# Editing a nanobody against thioredoxin

The target is thioredoxin: MEISKHIYLATTEGCEACRIMERILKQVQRDNVYTFSIQVRDYKLLPEFIRVDLVLTDFPTLIFLENNVIKYNVTGTMSAKKLQEIIKDLHFN

The starting nanobody, numbered sequentially like the target: QVKLEESGGGLVQAGGSLRLSCAASERDLSDKFIAWFRQAPGAEREFVAVISWGSGRTYYADSVKGRFTISRDNAKVTVYLQMNNLKREDTAVYFCAVNDLWDYPVLSPESYYWGQGTQVTVSS

All structures and outcomes here are computed predictions, untested at the bench.

## CDR2 and the hydrophobic contacts around it

The first step changes S to P at position 55 and V to S at 106. S55 hydrogen-bonds to the backbone of target R30, while V106 grazes target Q29, V33 and Y34. The pair is likely a large setback, leaving no reliable binding pose. Proline cannot donate serine's hydrogen bond, which may contribute.

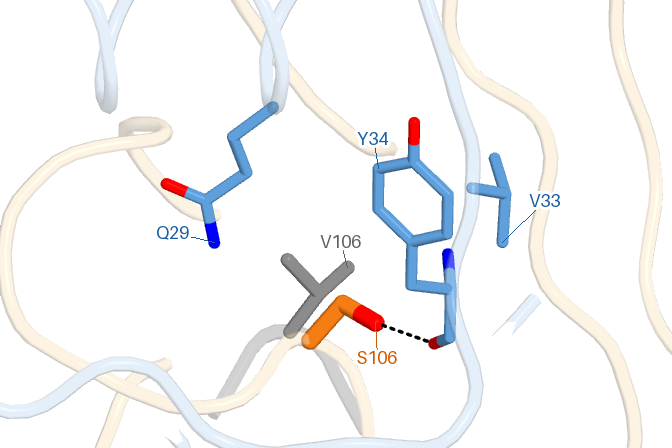
V to S at 106 near target Q29, V33 and Y34, with the old side chain gray, the new one orange and target residues blue. Throughout, dashed lines are the polar contacts of just the one model drawn; a bond that most other predictions lack is treated as absent in the text.

Next come F to L at position 33 and L to Y at 107. F33 rests against target Q29 and V33, and L107 against target M1 and T35. Compared with the working design, still the starting sequence, the prediction is worse. Placement becomes uncertain, perhaps because tyrosine is too bulky at 107.

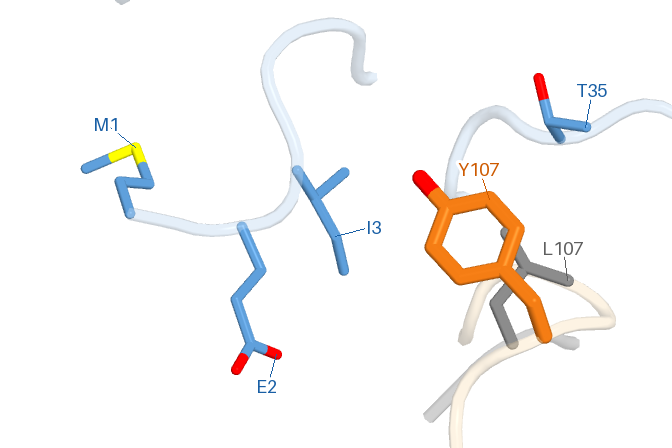
L to Y at 107, beside target M1, E2, I3 and T35.

Now try R to K at position 57 and L to F at 101. R57 skims target D31 and V33; L101 has no consistent contact. These edits seem to favor complex formation and enter the working design. K57 settles against target D31, a plausible partner for its positive charge, while F101 still lacks a steady contact. Neither edit can be credited alone.

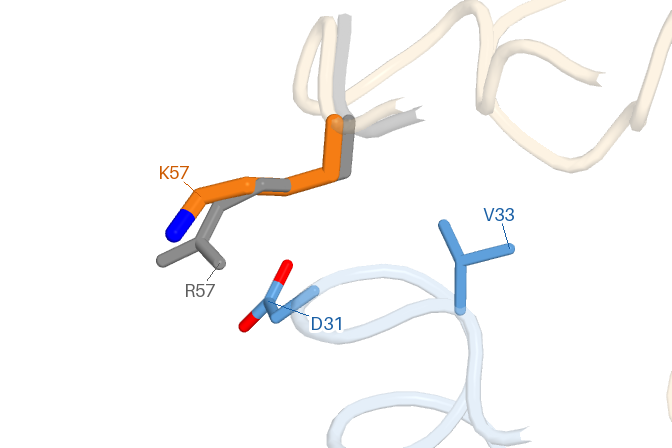
R to K at 57, with target D31 and V33.

The next step makes S to H at position 55, D to V at 103 and V to Q at 106. S55 bonds to target R30's backbone and touches target D31. D103 brushes target I38 and V40, and V106 brushes target Q29, V33 and Y34. Predicted binding is much weaker than the working design's, with no dependable pose. Histidine may not fit where the small hydroxyl did.

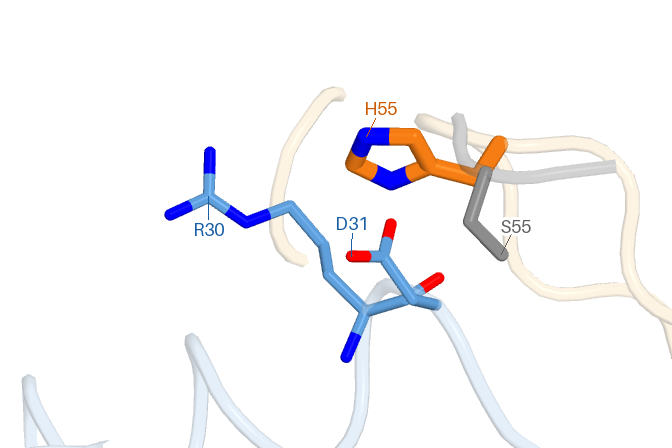
S to H at 55, near target R30 and D31.

Then come S to R at position 30, K to N at 57 and L to H at 107. S30 grazes target R30, K57 meets target D31, and L107 lies against target M1 and T35. The modelled complex forms less readily. Yet positions 30 and 107 keep their contacts, N57 hydrogen-bonds to target D31's backbone, and binder V106 gains target V33. The contacts don't explain this loss.

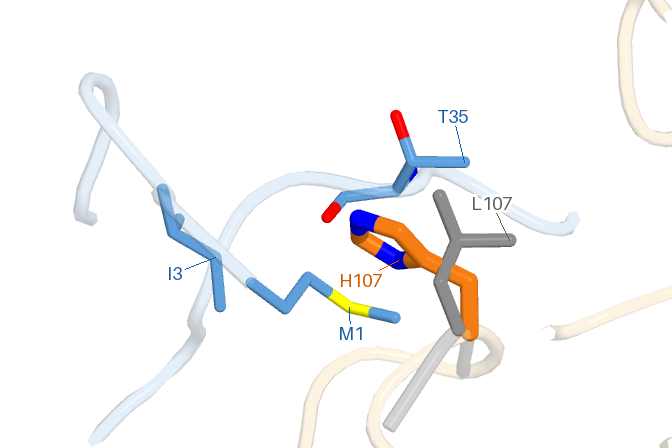
L to H at 107, with target M1, I3 and T35.

## CDR1 and CDR2 along the target helix

Consider S to Q at position 30, D to G at 31 and S to L at 52. S30 lightly touches target R30, binder D31 forms salt bridges with target K26 and R30, and S52 bonds to target R30's backbone. This is likely a major setback, and no convincing pose emerges. Removing both a complementary charge and a hydroxyl may leave the helix poorly held.

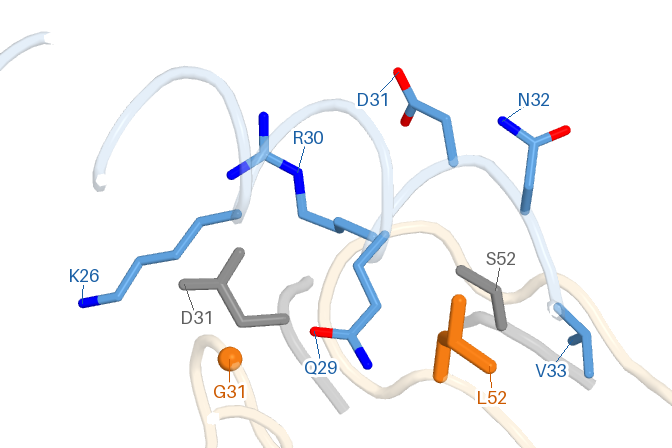
S to L at 52 and D to G at 31, beside target K26 and Q29 through V33.

Another step combines S to R at position 52, P to L at 105 and L to Y at 107. S52 holds target R30's backbone, P105 contacts target I3, and L107 contacts target M1 and T35. Against the working design, this computes as far worse, with the binder's position unresolved. Every new side chain is larger, so crowding is plausible.

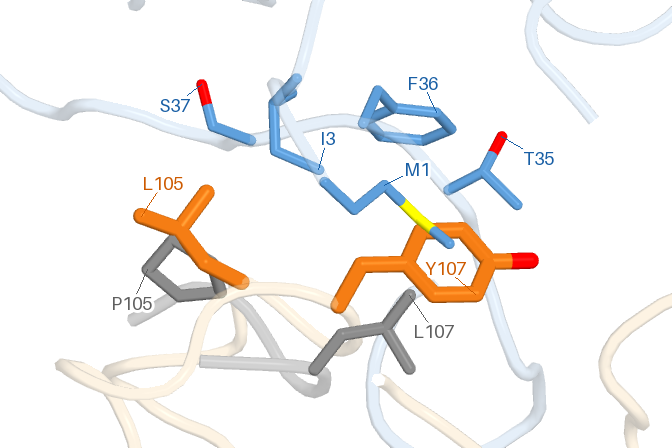
L to Y at 107 and P to L at 105, near target M1, I3 and T35 through S37.

Next are F to V at position 33, S to R at 55 and K to W at 57. F33 leans on target Q29 and V33, S55 bonds to target R30, and both S55 and K57 touch target D31. The edits seem to strongly disfavor complex formation. No trustworthy pose remains, possibly because CDR2 has little room for arginine and tryptophan together.

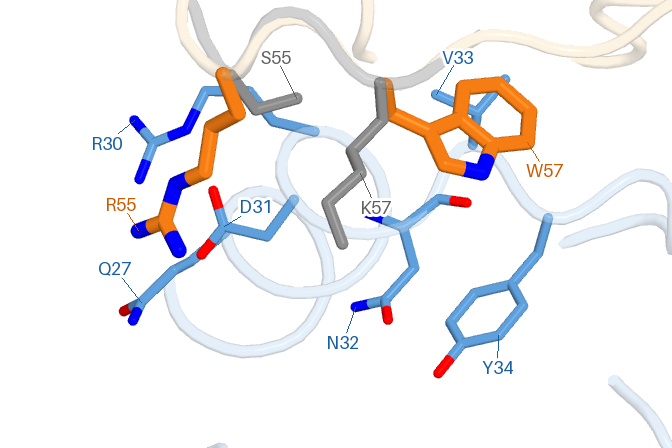
S to R at 55 and K to W at 57, superimposed on the working design near target R30 through Y34.

Over in CDR3, take D to E at position 103 and Y to Q at 104. D103 just reaches target I38 and V40, and Y104 has no lasting contact. The predicted interaction is weaker than the working design's. E103 does gain a backbone-to-backbone hydrogen bond with target I38, and Q104 stays unengaged, so the contacts offer no clear reason.

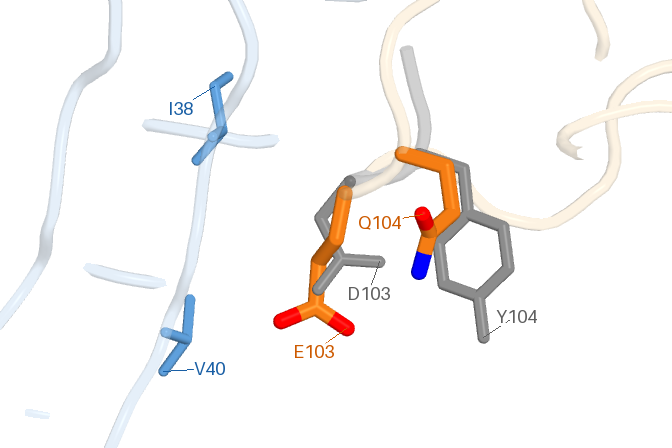
D to E at 103 and Y to Q at 104, with target I38 and V40.

The following step makes F to L at position 33, S to N at 52 and K to R at 57. F33 touches target Q29 and V33, S52 bonds to target R30, and K57 touches target D31. The complex is predicted to form far less readily, and its pose is unreliable. Arginine at 57 was tolerated in the starting design, so suspicion falls more on the other edits.

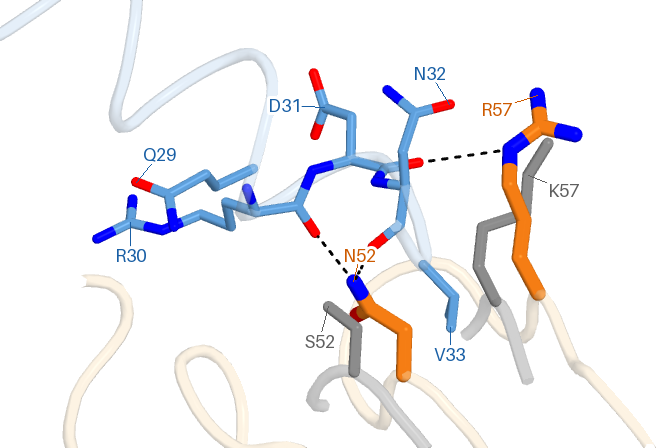
S to N at 52 and K to R at 57, near target Q29 through V33.

Now come V to W at position 50, K to H at 57 and V to I at 106. Both valines graze target V33, V106 also brushes target Q29 and Y34, and K57 meets target D31. This is likely a severe setback, with no settled placement. Enlarging both valines may overfill the space around target V33.

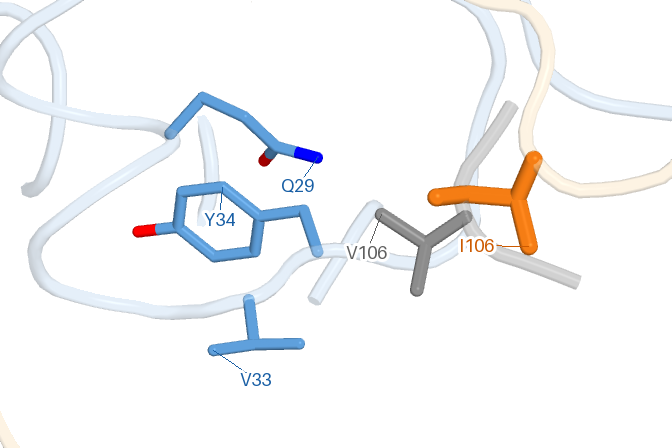
V to I at 106, superimposed on the working design near target Q29, V33 and Y34.

## CDR3 along the target strand

This step changes W to I at position 102, P to S at 105 and L to V at 107. W102 spreads across target E22, L25, K26, I38 and V40. P105 touches target I3, and L107 touches target M1 and T35. The prediction comes out better, and this becomes the working design.

I102 keeps only target I38, but binder F101 now reaches target K26 and V40, and binder D103 forms a salt bridge with target R41. S105 touches target I3 and S37 and hydrogen-bonds to target T35's backbone, while V107 keeps leucine's partners. Binder D31 loses its salt bridges. Shedding bulk and proline's rigidity probably lets CDR3 settle along the strand, though no edit is isolated.

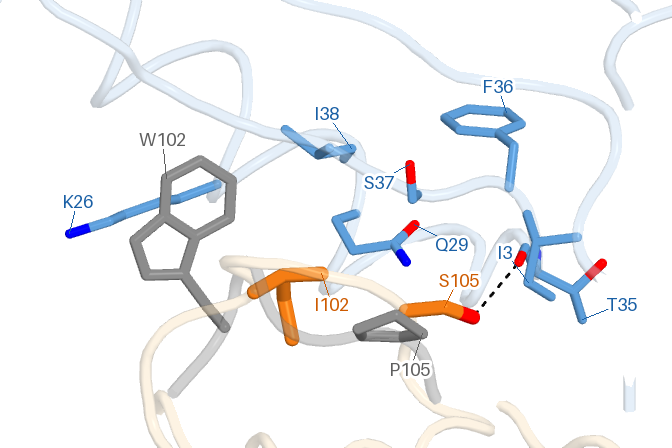
W to I at 102 and P to S at 105, with target I3, K26, Q29 and T35 through I38.

Next, try F to L at position 33, D to F at 103 and Y to F at 104. F33 contacts target Q29, R30 and V33, and D103 pairs with target R41. Y104 touches target Q39 and shares a backbone hydrogen bond with target I38. The edits seem to disfavor complex formation. F104 preserves tyrosine's contacts, but L33 merely grazes target V33, and F103 trades the salt bridge for contact with target V40, which binder F101 loses. The missing charge is a plausible cost.

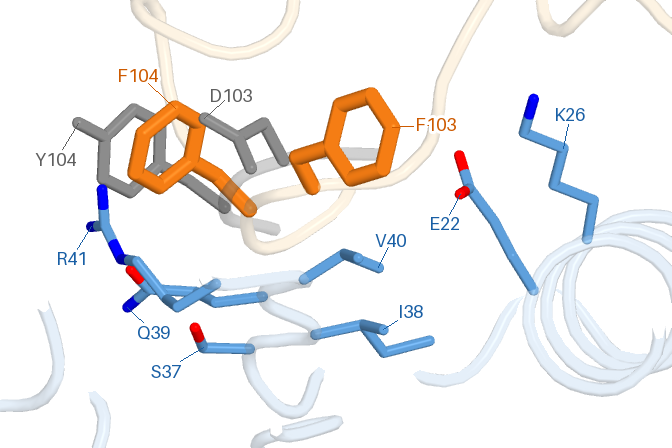
Y to F at 104 and D to F at 103, near target S37 through R41.

Then come S to G at position 55, I to W at 102 and Y to V at 104. S55 bonds to target R30, I102 touches target I38, and Y104 engages target I38 and Q39. Predicted binding is weaker than the working design's. G55 and V104 lose their hydrogen bonds. W102 recovers its broad footprint, but binder F101 loses target K26 and V40, suggesting that the two rings compete for one patch.

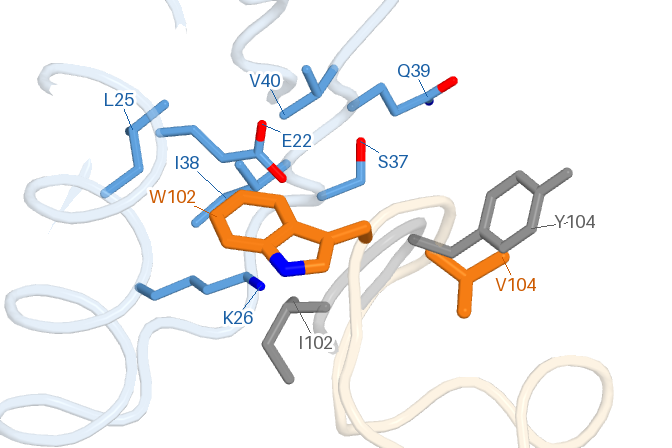
I to W at 102 and Y to V at 104, with target E22, L25, K26 and S37 through V40.

The next step makes F to I at position 33, D to E at 103 and Y to Q at 104. F33 lies against target Q29, R30 and V33, D103 pairs with target R41, and Y104 engages target I38 and Q39. The modelled complex forms more readily, and all these edits join the working design.

I33 keeps only target Q29. E103 retains the salt bridge, touches target Q39 and bonds to target V40's backbone. Q104 keeps the backbone bond to target I38 and adds one to target S37, while binder I102's backbone bonds to target Q29. The same edits at 103 and 104 fared worse earlier, so their value probably depends on the reshaped CDR3, on I33, or on both.

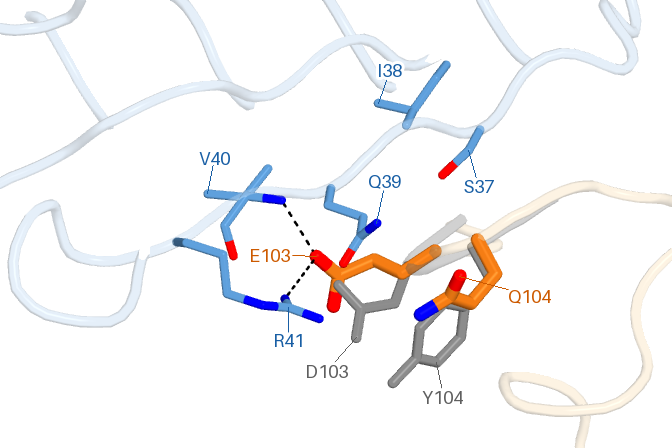
Y to Q at 104 and D to E at 103, beside target S37 through R41.

Now take V to L at position 50, E to W at 103 and S to M at 105. V50 touches target V33, E103 engages target Q39, V40 and R41, and S105 touches target I3 and bonds to target T35. This is likely a large setback, with no credible pose. Hydrophobic bulk replaces polar groups that presumably align the loop with the strand.

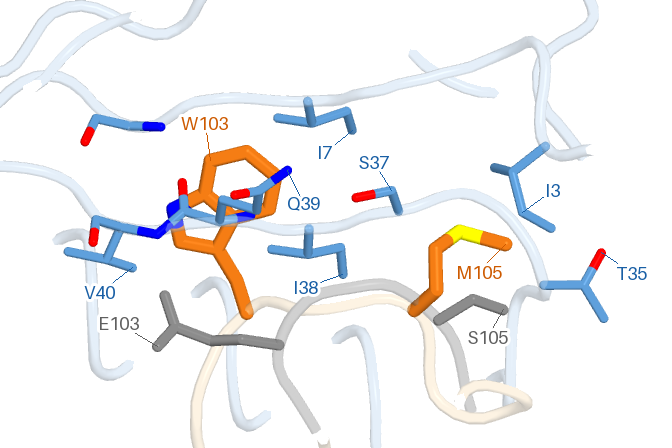
E to W at 103 and S to M at 105, superimposed on the working design near target I3, T35 and S37 through V40.

Another step tries S to R at position 55, I to H at 102 and S to F at 105. S55 engages target R30 and D31, I102's backbone bonds to target Q29, and S105 meets target I3 and T35. The prediction is far worse, and the binder moves to a different pose. R55 has no stable contact, H102 lands on target I70 through N73, and F105 makes a backbone bond with target V55. Replacing both serines with large residues may make the original site untenable.

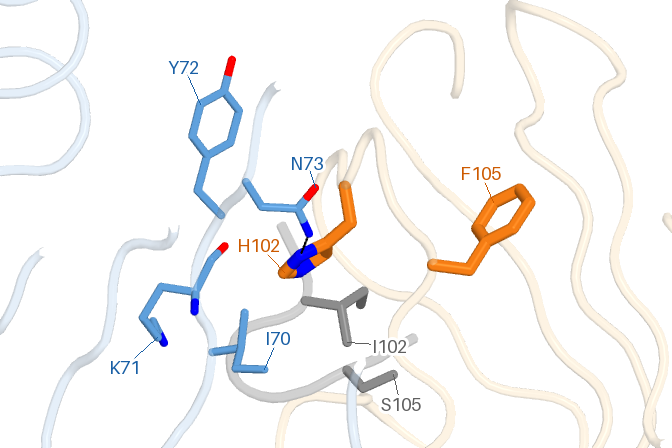
I to H at 102 and S to F at 105, with the designs superimposed near target I70 through N73.

## The interface as a whole

The best design is the working design, carrying binder I33, K57, F101, I102, E103, Q104, S105 and V107. It is predicted to bind far better than the start, with a confidently modelled interface.

Its sequence is: QVKLEESGGGLVQAGGSLRLSCAASERDLSDKIIAWFRQAPGAEREFVAVISWGSGKTYYADSVKGRFTISRDNAKVTVYLQMNNLKREDTAVYFCAVNDFIEQSVVSPESYYWGQGTQVTVSS

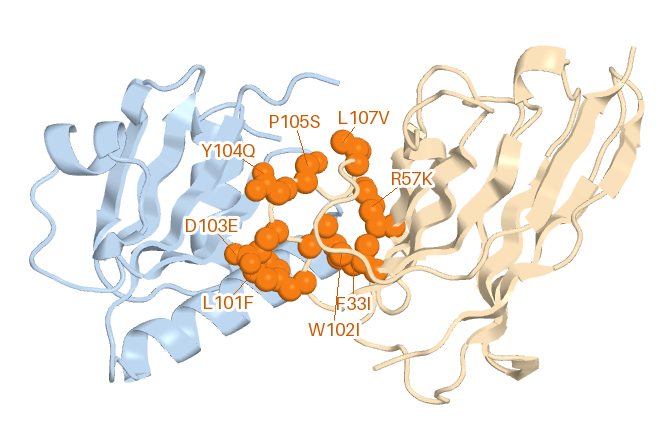
The final complex, with the target pale blue, the binder pale orange and side chains that differ from the start as orange spheres.

The predictions favor a CDR3 lying along target T35 through R41. That calls for an acid at binder 103 facing target R41, backbone pairing through 104, and a small hydrogen-bonding residue at 105. They also favor F101 over target K26 and V40 with a non-aromatic neighbor at 102, and compact aliphatic residues at 33, 50, 106 and 107. On the helix side, the preference is for serines at 52 and 55 holding target R30's backbone, with lysine at 57 nearby.

The predictions argue against replacing those serines, losing the charge at 103, or adding bulk at 50 and 105 through 107. Since every step combines edits, these preferences are inferences, and they may shift when neighboring residues change.